# Reshaping a nanobody against the HTH-type transcriptional repressor GlcR

Target, GlcR: MLKAERHKYILGKLKEDSRVITTDLAMHLDLSEDTIRRDLNELNGKKFLKKVYGGGIQITDNHPTIFDFIITSEDEKIKIATKALPLLHDGQVIIMSGGSTNLVFAKLIPPSLRATIYTYSLRIAMQLSQHPNIDIIFIGGKMQKNAMVTIGMDVIKVVSKIKADICFIGASGINIQQGLTEIDYEVSIVKKAMMEASDKVVTMFACNKLNTKVPHVVCELSQLSTIVTDLNPKDPRLDEYWKSGVSIL

Starting nanobody (numbered sequentially, like the target): QVQLQESGGGLVAAGGSLRLSCAASGNVSRIFLMGWYRQAPGKERELVASIILFGYAHYADSVKGRFTISRDNAKNTVYLAMASLKPEDTAVYYCAAAQGLVPMGLWTKESAYDYWGQGTQVTVSS

Every gain or loss in binding described here is a prediction, judged from computed structures of the complex rather than from measurements.

## The CDR3 loop and its CDR2 neighbours

The first variant changes the binder's Gly105 to valine (Gly105Val), for a predicted gain in binding. Glycine at this CDR3 position only grazes the target's Pro111. In a shifted pose, valine rests against both Pro111 and His131, two target loop residues. A compact nonpolar side chain probably helps by covering ring surfaces that glycine leaves bare. This variant becomes the running best.

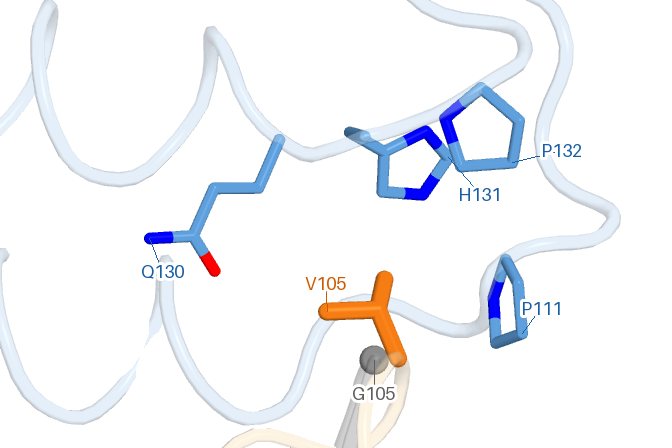
Gly105Val beside the target's Pro111, Gln130, His131 and Pro132, with the old residue in gray, the new one in orange and target residues in blue. These views use one predicted model apiece and draw its polar contacts as dashes; some don't hold up in repeat predictions, and the text doesn't count them.

Combining Tyr56Thr in CDR2 with Val105Phe brings a predicted loss. The binder's Tyr56 lies against the target's helical Thr82 and Leu85, whereas threonine hardly reaches Thr82. Phenylalanine keeps valine's partners and adds the target's Gln130 and Pro132. Losing the tyrosine may outweigh that extra coverage, or the phenyl ring may be too bulky; the pair cannot tell us which. Neither change is kept.

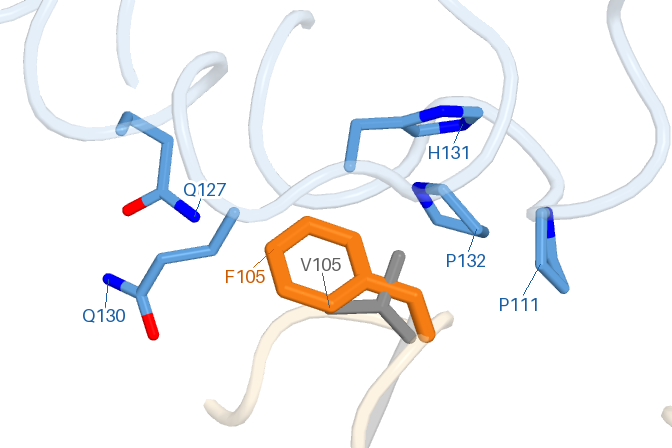
Val105Phe with the target's Pro111, Gln127, Gln130, His131 and Pro132.

Pro103Asp with Ala112Met, both in CDR3, is also a predicted loss. Proline sits against the target's Lys107 and Gln127. Aspartate forms a salt bridge with Lys107 and hydrogen bonds to Gln127 and Gln130, while binder position 112 has no lasting contact before or after. The new bonds look attractive, but polar groups must shed water to form them, and removing proline may loosen the loop. Either cost could contribute, as could the methionine.

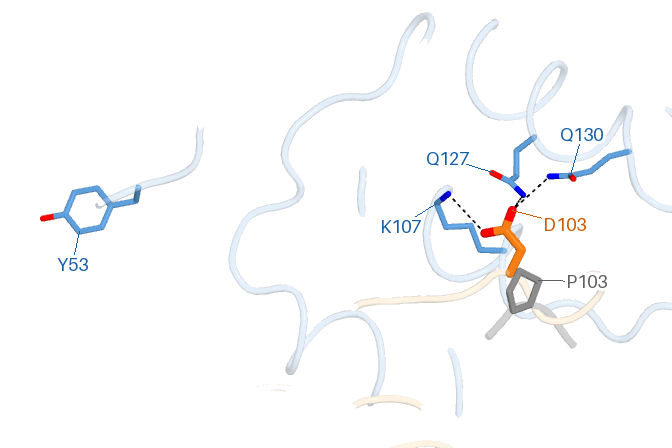
Pro103Asp with the target's Tyr53, Lys107, Gln127 and Gln130.

Phe54Asp in CDR2 leaves predicted binding about level. Phenylalanine spans Asp75, Ile78 and Lys79 on a target helix. Aspartate touches only Lys79, but also hydrogen bonds to its backbone. That bond, and perhaps a negative charge near the lysine, may offset the lost packing. The running best retains Phe54.

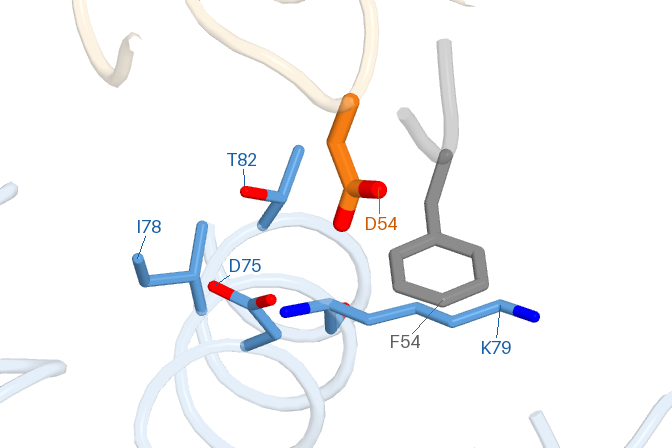
Phe54Asp with the target's Asp75, Ile78, Lys79 and Thr82.

A predicted loss follows from Tyr56Glu together with Leu106Trp. Like threonine before it, glutamate gives up the target's Leu85 and only brushes Thr82. In CDR3, tryptophan turns leucine's faint contact with the target's Gln130 into packing and a hydrogen bond. Both variants lacking Tyr56 thus fare worse despite new contacts elsewhere, which suggests that its ring matters, although neither isolates it.

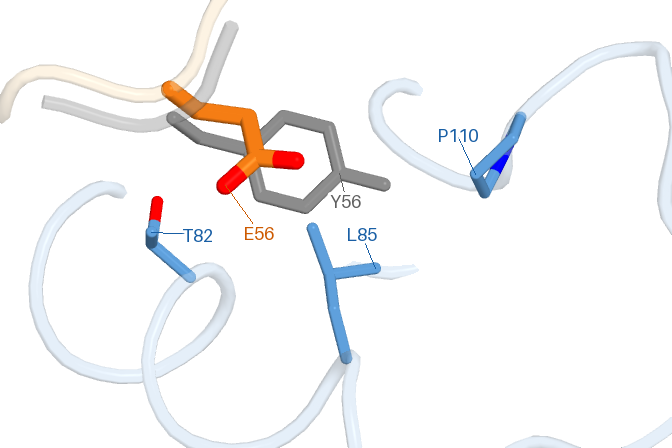
Tyr56Glu with the target's Thr82, Leu85 and Pro110.

Leu106Val alone makes no clear difference to predicted binding. The shorter side chain loses the marginal contact with the target's Gln130, and as the pose adjusts, the binder's Phe32 meets the target's Leu108. Leucine seems to contribute little here, but with no improvement from valine, it stays.

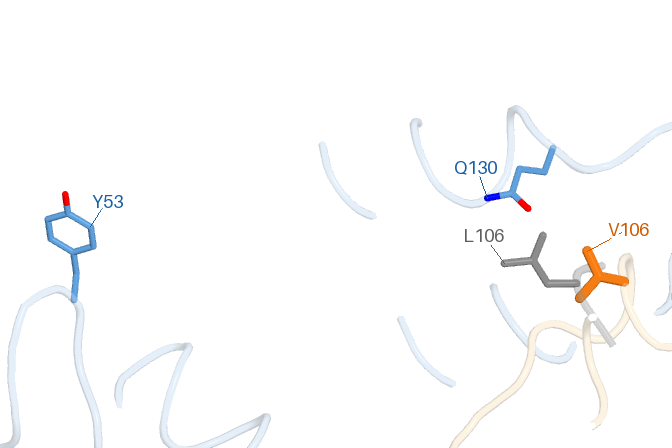
Leu106Val with the target's Tyr53 and Gln130.

## CDR3 along the target's Lys107 to Pro111

Met104Tyr and Glu110Asp together yield a predicted gain. The binder's Met104 makes a backbone-to-backbone hydrogen bond with the target's Lys107 and lies against Leu108, Pro110 and Pro111. Tyrosine preserves all of this and adds Ile109. Its flat ring plausibly suits this nonpolar, proline-rich stretch, where a helix runs into a loop. Binder position 110 has no stable contact as either acid, so tyrosine is the likelier cause, though it is not tested alone. Both changes enter the running best.

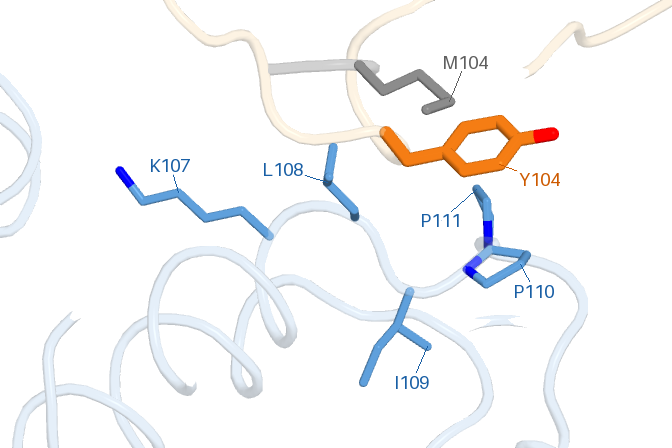
Met104Tyr with the target's Lys107, Leu108, Ile109, Pro110 and Pro111.

With Tyr104Val and Val105Pro, the predicted loss is large. No reliable pose emerges, so the new contacts cannot be described. The changes replace the tyrosine covering the target's Leu108 to Pro111 and the valine touching Pro111 and His131. Proline also restricts the backbone right beside the hydrogen bond to the target's Lys107, so lost surface and altered loop shape are both possible causes.

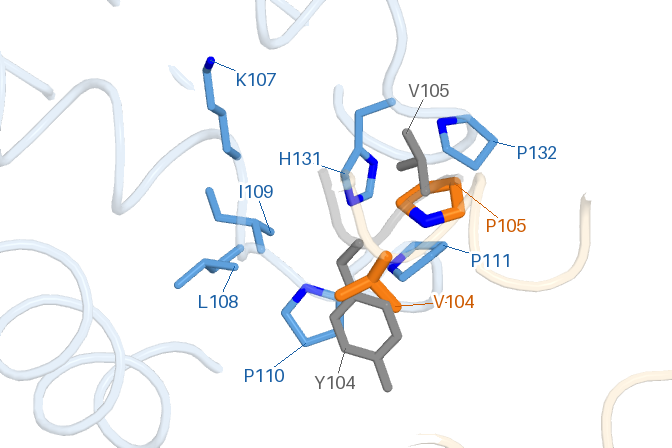
Tyr104Val and Val105Pro, overlaid on the earlier pose, with the target's Lys107 to Pro111, His131 and Pro132.

Tyr104Leu by itself also causes a large predicted loss, again without a trustworthy pose. This single change shows how sensitive the position is. Hydrophobicity alone is evidently not enough: methionine and tyrosine both support the contact with the target's Leu108, Pro110 and Pro111, while the shorter, branched leucine may lack the reach or shape. Tyr104 remains.

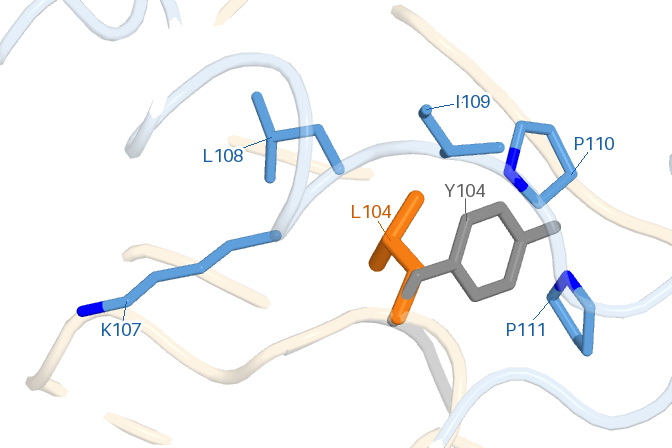
Tyr104Leu with the target's Lys107, Leu108, Ile109, Pro110 and Pro111.

## CDR1 and the far end of CDR3

Phe32Leu in CDR1, paired with Gln99Lys in CDR3, gives a predicted gain. Phenylalanine contacts the target's Ile78, and leucine contacts both Ile78 and Glu74. The pose shifts, bringing the binder's Ile52 against the target's Leu108 and breaking a salt bridge between the binder's Arg30 and the target's Asp75. Position 99 makes no consistent contact either way. The smaller leucine may let the binder settle better against the helix, but an indirect effect of lysine cannot be excluded. Both changes are carried forward.

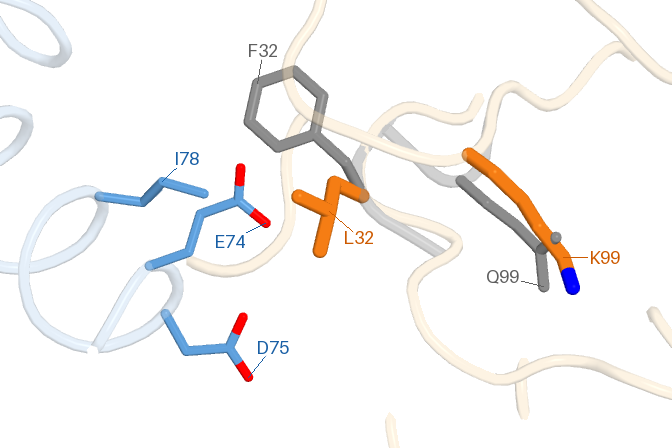
The Phe32Leu and Gln99Lys variant near the target's Glu74, Asp75 and Ile78.

Predicted binding holds steady with Ser111Thr. Neither side chain at this CDR3 position keeps contact with the target, so the added methyl group has no obvious role. The running best keeps serine.

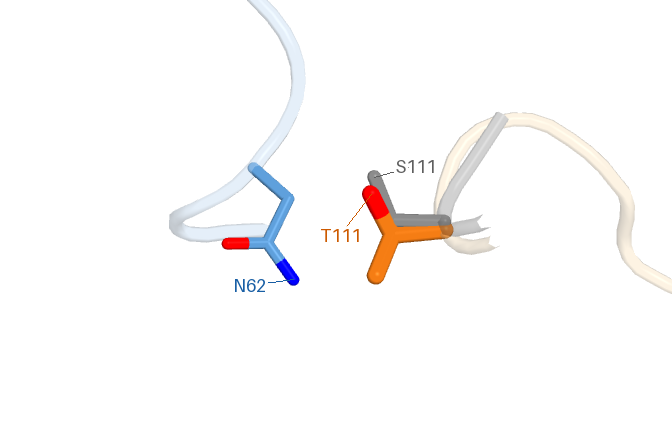
Ser111Thr with the target's Asn62.

Ser111Ala plus Asp114Thr likewise produces no evident predicted gain or loss. The binder sheds a hydroxyl at one position and a negative charge at the other, but neither position engages the target before or after. These changes are not adopted.

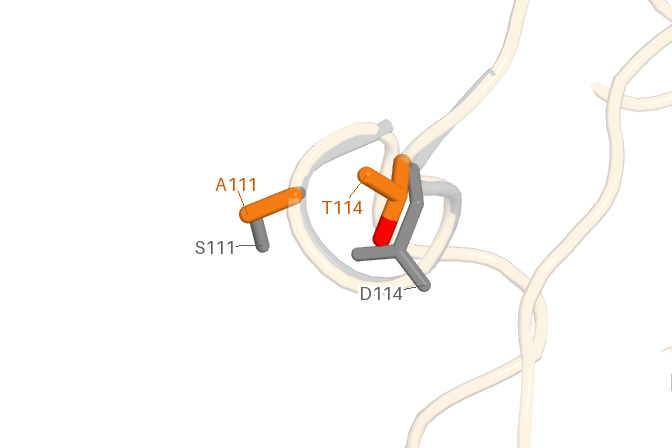
Ser111Ala and Asp114Thr, with no target residue near enough to be drawn.

## CDR2 against the target's Asp75 to Thr82

Phe54Leu results in a predicted loss. Leucine still meets the target's Ile78 and Lys79 but no longer reaches Asp75. Aspartate also gave up packing here without a clear penalty, so size cannot be the whole explanation. One reading is that leucine covers less of the helix than phenylalanine while offering nothing like aspartate's backbone hydrogen bond in return.

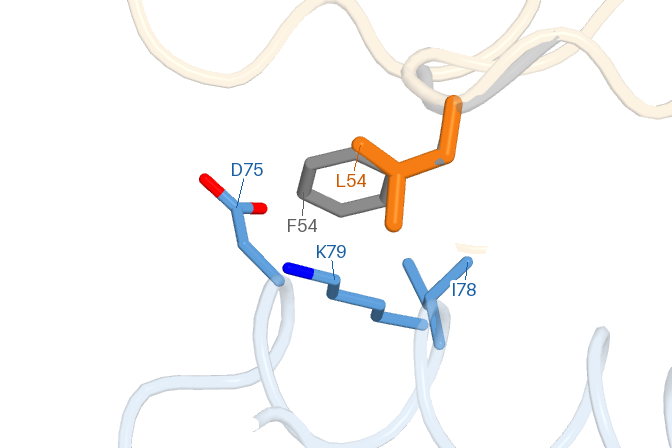
Phe54Leu with the target's Asp75, Ile78 and Lys79.

For Phe54Thr with Val105Asn, the outcome is a predicted loss. Threonine loses the target's Asp75, keeps Ile78 and Lys79, and adds packing and a hydrogen bond with Thr82. Asparagine only skims the target's Pro111, Gln127 and Gln130, where valine sat against Pro111 and His131. Giving up that nonpolar contact is a plausible cause, though threonine may share responsibility. Both changes are dropped.

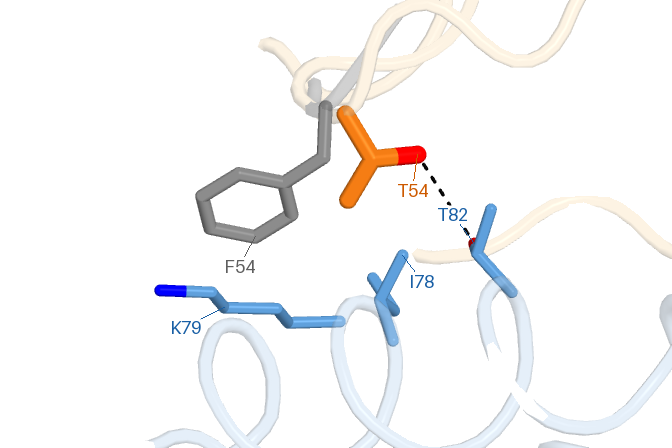
Phe54Thr with the target's Ile78, Lys79 and Thr82.

## The whole interface

The best design overall carries Phe32Leu, Gln99Lys, Met104Tyr, Gly105Val and Glu110Asp. It shows a large predicted gain over the start, with moderate confidence in the modelled interface.

Final nanobody: QVQLQESGGGLVAAGGSLRLSCAASGNVSRILLMGWYRQAPGKERELVASIILFGYAHYADSVKGRFTISRDNAKNTVYLAMASLKPEDTAVYYCAAAKGLVPYVLWTKDSAYDYWGQGTQVTVSS

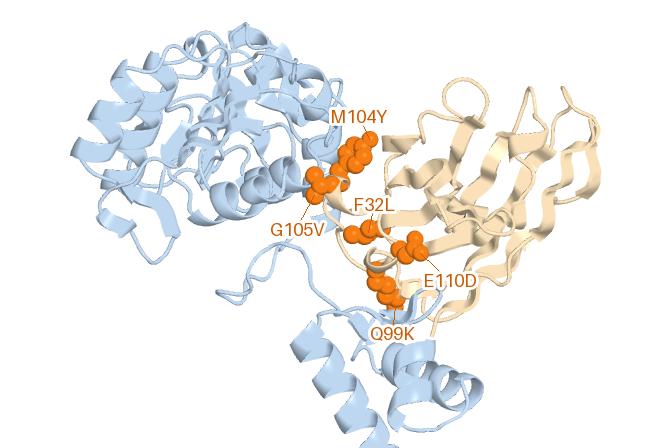
The final complex, with the target in pale blue, the binder in pale orange and side chains that differ from the start as orange spheres.

Against GlcR, the predictions favor well-shaped, largely nonpolar contacts on two neighbouring surfaces. On the first, binder position 104 bonds through its backbone to the target's Lys107 and needs a long or aromatic side chain, with tyrosine in the best design, to cover Leu108 to Pro111. Position 105 suits a compact nonpolar valine against the target's Pro111 and His131. The binder's Pro103 rests on the target's Lys107 and Gln127, and its Leu101, never varied, touches the target's Ile78, Val104 and Lys107.

On the second surface, the target helix from Glu74 to Leu85, the predictions favor the binder's Leu32 against Glu74 and Ile78, and its Tyr56 against Thr82 and Leu85. Phe54 spans the target's Asp75, Ile78 and Lys79, though aspartate does about as well. The binder's Arg30 adds a salt bridge to the target's Glu74.

The clearest things to avoid are leucine at binder position 104 and, less severely, at 54. Paired changes also caution against valine at 104, threonine or glutamate at 56, aspartate at 103, and phenylalanine, proline or asparagine at 105. The changes tried at binder positions 106, 111 and 114 offer no predicted benefit, and extra hydrogen bonds alone are a poor guide to improvement on this target.